# Design review: a minibinder for the Mth938-like domain-containing protein

Target, the Mth938-like domain-containing protein: MSSQFIKDYKFGKIKINGQTYSNDVILLRKEVHPNWWRERGHSLSKDDLDIVLEYDPDILIIGTGNSGRMSVPQSLTRELNMEVKSYRTNQAVQKYNELLKKDKKIAGAFHLTC

Starting binder: DPLEDLYELLKKKKTAKEAADIAREVAKKNGYSDQNVIYTLEYGYEEYGDEFYLDIKYELFGL

This is the structural model for those sequences.
């Protein structure tokens, strides 16, 4: 049975490849970079995305939290040289799993709480 | 949303120390990390305009 790369998400927890992560994460395709910390936890900035910028993906999927409370300013998306799509984290996980099946260079940045 | 329910509990006639004890127990019970709690308290401050949430953060983490 084919299984999804991101197995499950709930408030404060995400399960990937049999591992449960309790802090926010960045994914560079299938590489998990745990313990993603932001100075302003609910207002995303370019400084929060250094490893994503170095990776230089075609598309960045942003999970804005279970309640969608992490702000993704339009000024940020204009500064980034990639397609940016944001969703509440439950949807972001689903979209990320779908895109992993395609031949695209993708990254994800997932806020796991509010 | 378990921590949103906690916000309602924490508003009711508690000192920052009492609220911190409650938050610690909720986090332990649900397996929430320090980052989960920190970000949720910061959001509570932003959402309700109440420095009490920052006082709780200070009681828990000294931050």
């Amino acid at each position: 049975m084919s299984s999804q790369f991101i197995k499950d998400y709930k408030f404060g927890k995400i399960k990937i490849n049999g591992q449960t992560y309790s802090n926010d994460v960045i994914l560079l395709r299938k590489e998990v970079h745990p313990n993603w910390w932001r100075e302003r936890g609910h207002s995303l900035s370019k400084d929060d995305l250094d490893i994503v910028l170095e990776y230089d993906p075609d598309i960045l999927i942003i999970g804005t939290g279970n309640s969608g409370r992490m702000s993704v300013p339009q000024s940020l998306t204009r500064e980034l040289n990639m397609e940016v799509k944001s969703y509440r984290t439950n949807q972001a996980v689903q979209k990320y799993n779908e895109l992993l099946k395609k031949d695209k260079k993708i990254a994800g940045a997932f806020h796991l709480t509010c | 949303d378990p921590l949103e329910d906690l916000y309602e509990l924490l508003k009711k006639k508690k000192t920052a120390k009492e609220a911190a004890d409650i938050a610690r127990e909720v986090a332990k019970k649900n397996g929430y990390s320090d980052q989960n709690v920190i970000y949720t308290l910061e959001y509570g401050y932003e959402e309700y305009g109440d420095e009490f949430y920052l006082d709780i953060k200070y009681e828990l983490f000294g931050l």

All structures and binding effects described here are computed by a model rather than measured.

## 1. Y39→I

Binder Y39, in helix 3, lies against target W37, R38, G41 and H111 and hydrogen-bonds to the R38 backbone. Carrying Y39→I, the binder forms a weaker predicted interaction than the starting design, which remains the current lead. The model finds no reliable placement for this candidate. Isoleucine is probably too short to fill the ring's space, and it has no hydroxyl to bond with.

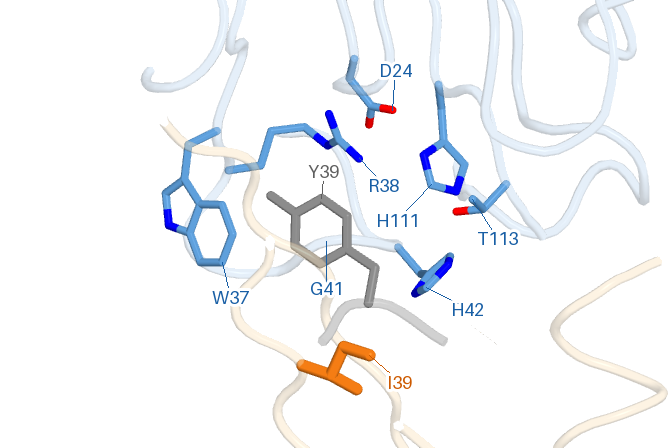
Y39→I laid onto the lead's pose, with the old side chain gray, the new one orange and target residues, including W37, R38 and H111, blue. Throughout, dashed lines are the polar contacts of just the one model drawn; the discussion ignores those that don't recur across predictions.

## 2. Q35→Y

Binder Q35, also in helix 3, touches target N23, D24 and W37 and hydrogen-bonds to the backbones of D24 and W36. According to the structural model, Q35→Y decreases binding. The bound arrangement is uncertain, but a rigid ring seems unlikely to reproduce the bonds of a slim amide that both donates and accepts.

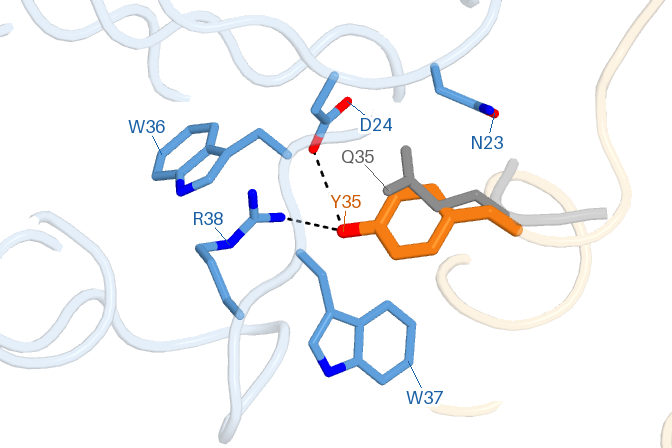
Q35→Y beside target N23, D24, W36 and W37.

## 3. Y39→F

This change keeps the binder ring that meets target W37, R38, G41 and H111 and removes only its hydroxyl. With Y39→F present, the binder's hold is expected to loosen. No dependable pose emerges. The likely cost is the hydrogen bond to the target's R38 backbone, which suggests that a ring alone is not enough here.

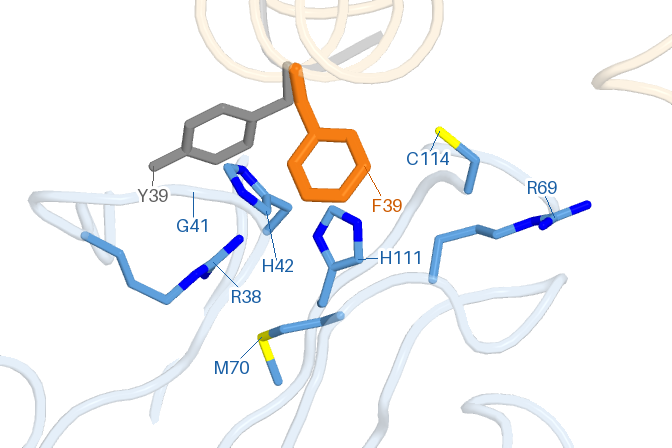
Y39→F near target R38, G41, H42 and H111.

## 4. Y32→Q

Binder Y32 sits in the loop before helix 3 and rests against target F11. Carrying Y32→Q, the binder is predicted to attach less firmly. Its new contacts cannot be assigned with confidence, but a flexible polar side chain is plausibly a poorer partner for phenylalanine than another aromatic ring.

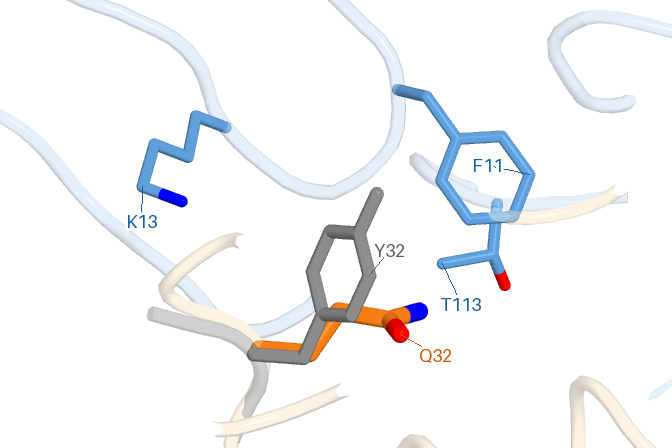
Y32→Q overlaid on the lead's pose, with target F11, K13 and T113.

## 5. E51→K

Binder E51, in helix 4, makes no lasting contact with the target. With E51→K reversing its charge, the modelled interaction is stronger than that of the current lead, and this candidate takes its place. K51 makes no lasting contact either, so contacts do not explain the gain. A longer-range electrostatic effect is one possibility.

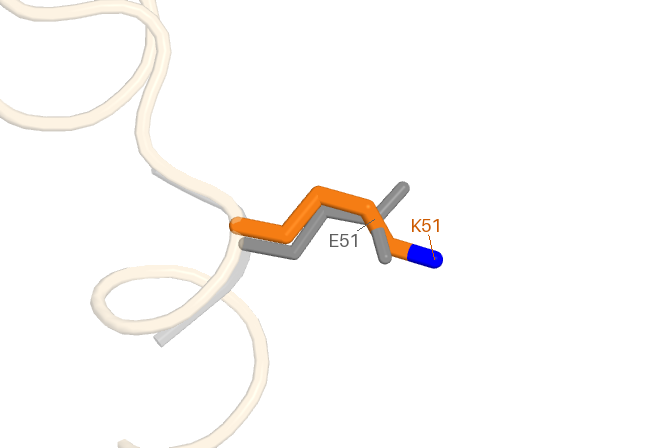
E51→K, with no target residue close enough to draw.

## 6. Q35→K

Lysine replaces the binder glutamine that bonds to the backbones of target D24 and W36. In the model, Q35→K greatly decreases binding relative to the new lead, and the binder has no well-defined position. Lysine can donate hydrogen bonds but cannot accept them, and any attraction to target D24 apparently fails to make up for the lost amide.

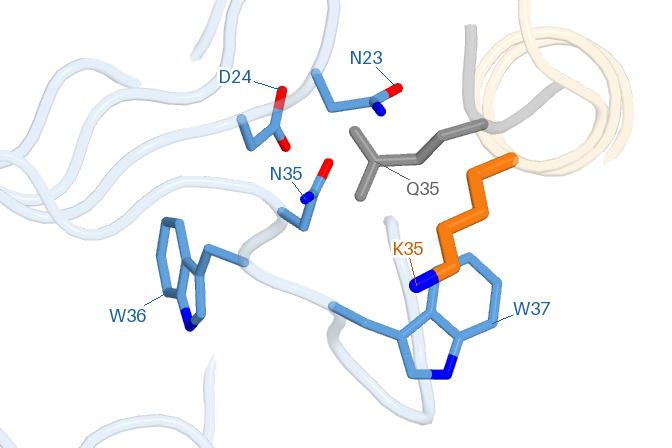
Q35→K among target N23, D24, W36 and W37.

## 7. Y32→W

This candidate enlarges the binder's loop aromatic, Y32, which leans on target F11. With Y32→W in place, the binder's grip is predicted to loosen. W32 still meets F11, so a lost contact does not account for the result. Since glutamine also falls short, the site may prefer a ring of tyrosine's size and shape.

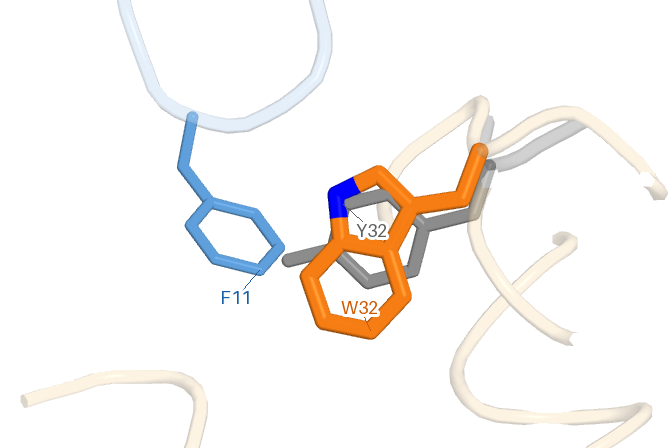
Y32→W next to target F11.

## 8. S33→N

Binder S33, in the same loop, touches target S22 and hydrogen-bonds to its backbone and to target N23. Carrying S33→N, the binder is expected to attach far less firmly. The model cannot settle on a pose. Asparagine is polar too, but its extra bulk probably does not fit where serine approaches the target backbone so closely.

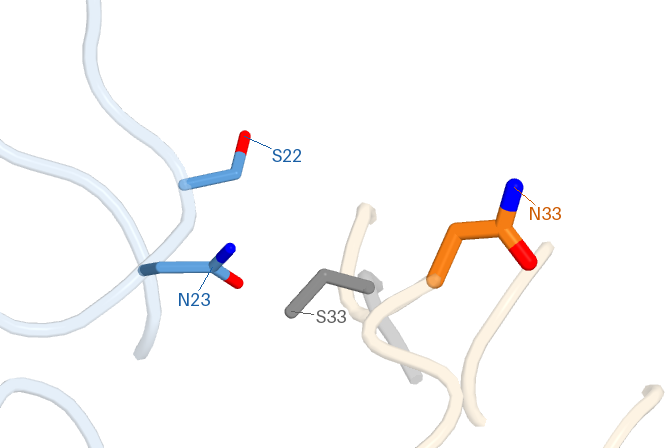
S33→N laid onto the lead's pose, beside target S22 and N23.

## 9. Q35→Y with K51

Tyrosine again displaces the binder amide that links the backbones of target D24 and W36, now in the lead containing K51. Carrying Q35→Y, the binder forms a far weaker computed interaction than that lead. Its placement is again unresolved, and the change in helix 4 does not appear to ease the need for glutamine's bonds.

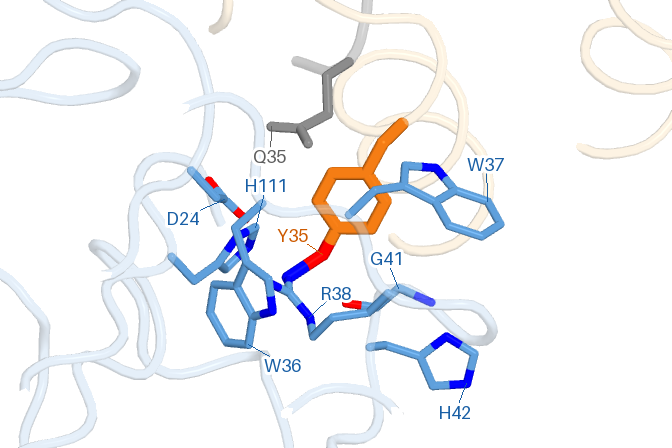
Q35→Y with target D24, W36, W37 and R38.

## 10. L6→F

Binder L6 lies in helix 1 and has no consistent target contact. According to the structural model, L6→F increases binding, so the current lead now carries both F6 and K51. F6 gains no consistent contact that would explain this. The larger ring may improve packing within the binder, though that is only an inference.

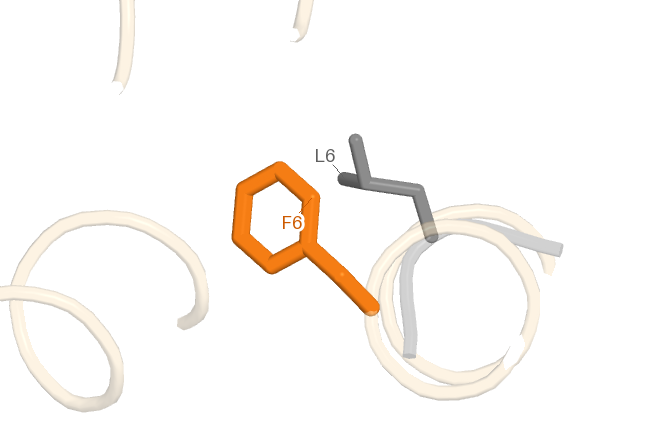
L6→F, with no target residue within drawing range.

## 11. Y39→F with F6 and K51

The updated lead loses the hydroxyl of binder Y39, the residue that bonds to the target's R38 backbone. Provided Y39→F is present, the predicted hold loosens sharply. Once more there is no trustworthy pose. A loss in both backgrounds supports the view that this hydroxyl helps anchor helix 3.

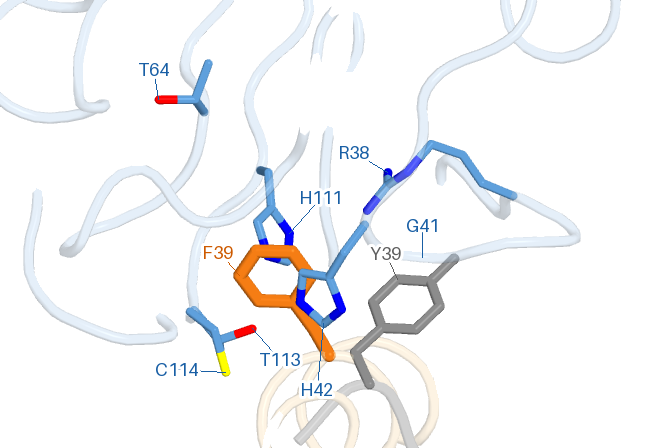
Y39→F overlaid on the lead's pose, near target R38, G41, H42 and H111.

## 12. E47→G

Binder E47, in helix 3, only grazes target R69. Carrying E47→G, the binder attaches much less firmly in the model. G47 has no stable target contact, and the binder shifts its position. Glycine may destabilize the helix that supplies most of the interface, and losing a negative charge near target R69 could add to the cost.

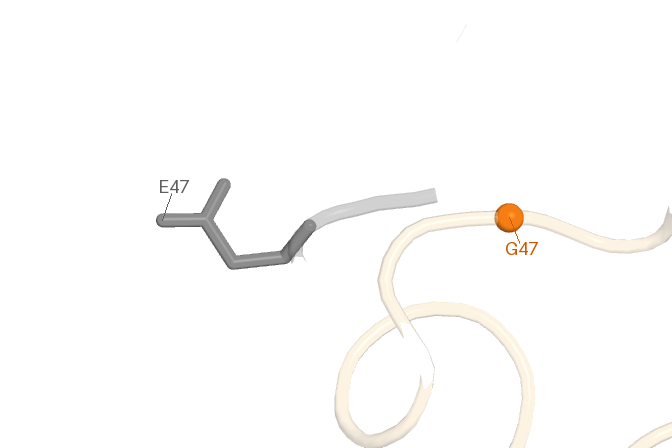
E47→G with the earlier binder laid onto the new pose and no target residue near enough to draw.

## 13. Y39→L

Leucine replaces the binder tyrosine that sits among target W37, R38, G41 and H111. With Y39→L, the predicted interaction is far weaker than that of the current lead, and the geometry of the complex is uncertain. Like isoleucine and phenylalanine, leucine offers hydrophobic surface without a hydroxyl, which points again to the bond with the target backbone.

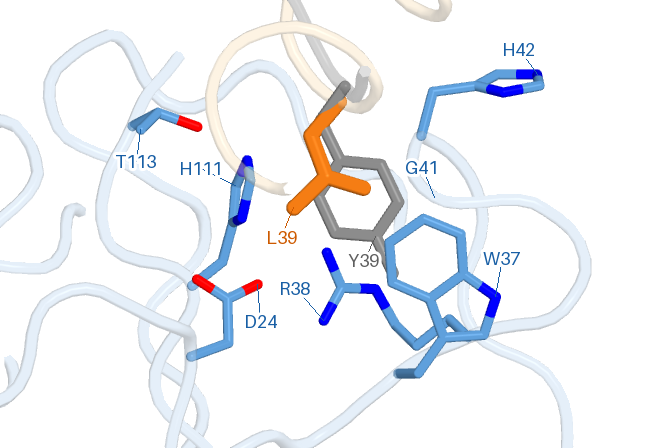
Y39→L among target W37, R38, G41 and H111.

## 14. I38→T

Binder I38, in helix 3, presses against target W37. The model indicates that I38→T greatly decreases binding, and it gives no reliable view of the new contacts. Threonine keeps the branched shape but is smaller and polar, so it probably covers the tryptophan ring less well.

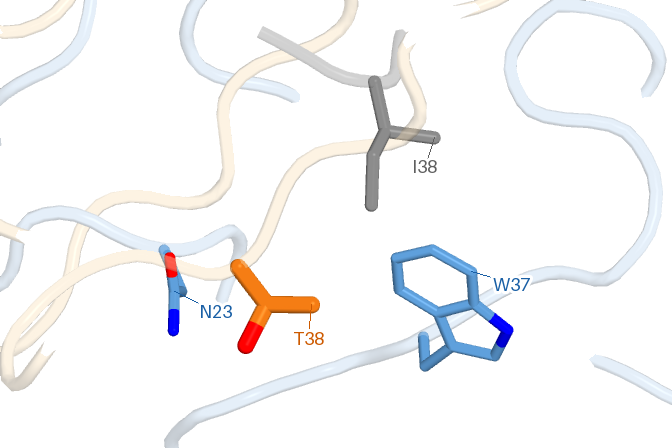
I38→T laid onto the lead's pose, with target N23 and W37.

## 15. N36→E

Binder N36, in helix 3, hydrogen-bonds to the backbone of target S22 and touches target T113. Once N36→E is present, the hold is expected to loosen greatly. No convincing pose results. Glutamate is longer and lacks the amide donor, so it may lose the bond while pushing a charge into a tight space.

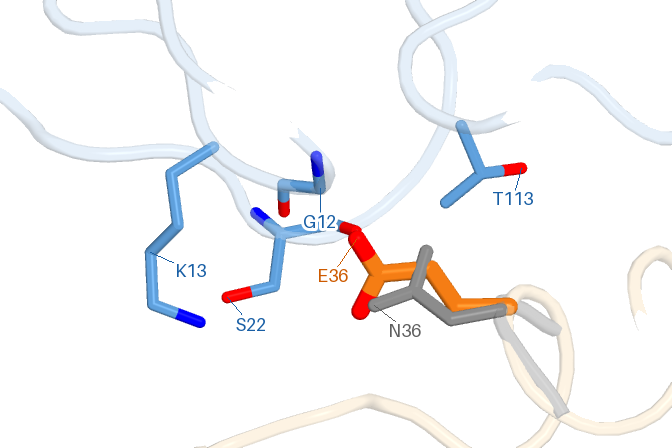
N36→E overlaid on the lead's pose, near target G12, K13, S22 and T113.

## 16. E46→F

Binder E46, farther along helix 3, makes only glancing contact with target H42. Carrying E46→F, the binder is predicted to attach far less firmly. Its position is unresolved, and so slight an original contact does not readily explain the loss. A bulky ring may crowd the target loop or remove a useful polar partner for the histidine.

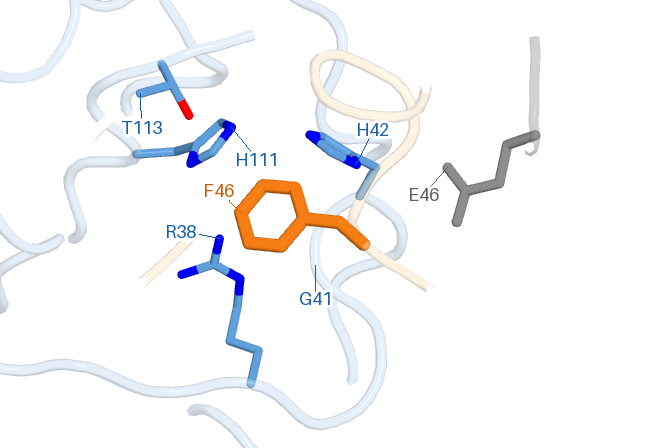
E46→F laid onto the lead's pose, with target R38, G41 and H42.

## 17. Q35→K with F6 and K51

Lysine returns at binder position 35, where glutamine contacts target N23, D24, W36 and W37. Carrying Q35→K, the binder again forms a far weaker modelled interaction than the current lead, without a clear bound arrangement. Lysine and tyrosine each lose in different backgrounds, consistent with a site that needs the amide's particular reach and bonding pattern.

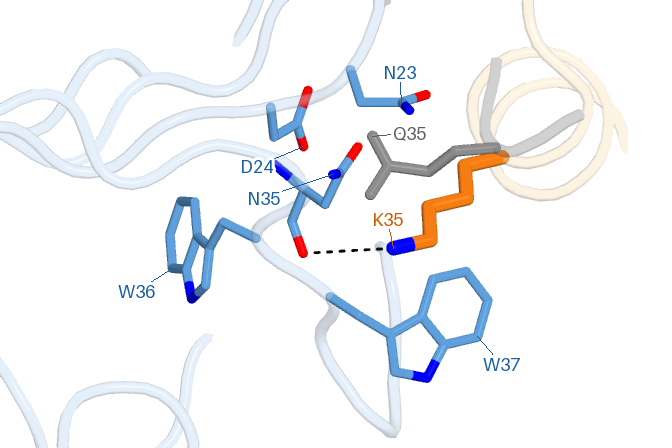
Q35→K beside target N23, D24, W36 and W37.

## 18. T40→M

Binder T40, in the middle of helix 3, touches target C114. According to the structural model, T40→M greatly increases binding, and this candidate becomes the current lead. M40 keeps the C114 contact and also reaches target F11, while binder P2 regains the contact with F11 that it has in the starting design. The long, flexible, nonpolar side chain probably fills space that threonine leaves open, and methionine also suits a helix better.

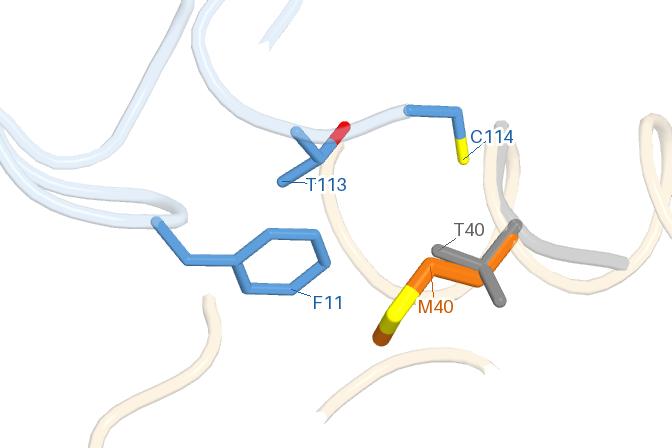
T40→M with target F11, T113 and C114.

## The best design and what the predictions favor

The best design of the series combines L6→F, T40→M and E51→K: DPLEDFYELLKKKKTAKEAADIAREVAKKNGYSDQNVIYMLEYGYEEYGDKFYLDIKYELFGL

It is predicted to bind far better than the starting design, and its interface is modelled with confidence.

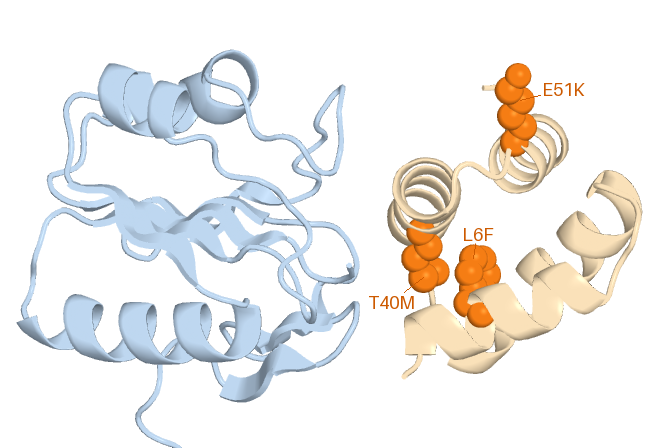
The final complex, with the target pale blue, the binder pale orange and the side chains changed by L6→F, T40→M and E51→K as orange spheres.

The predictions favor a binder whose helix 3 and preceding loop offer closely fitted polar groups, largely to the target's backbone. That means glutamine at binder position 35 for target D24 and W36, asparagine at 36 for target S22, tyrosine with its hydroxyl at 39 for target R38, and a small serine at 33 for target N23.

Around these bonds, they favor nonpolar cover. Binder I38 lies on target W37, while binder P2, L3, Y32 and M40 gather around target F11, with L3 and M40 also meeting target C114. Position 40 does much better with long, nonpolar methionine than with threonine. Farther along the helix, binder Y43 touches target H42, R69 and C114 and bonds to R69, though no candidate tests it. Binder E46 hydrogen-bonds to target H42 in the final model, which argues for keeping it polar.

Away from direct contact, the predictions favor F6 and K51 in the binder, for reasons that remain unclear. They argue against replacing the amides at binder positions 35 and 36, removing the hydroxyl at 39, enlarging 33, putting a small polar residue at 38, or exchanging Y32 for glutamine or tryptophan. Even lightly touching positions need care, since both phenylalanine at 46 and glycine at 47 carry large predicted costs.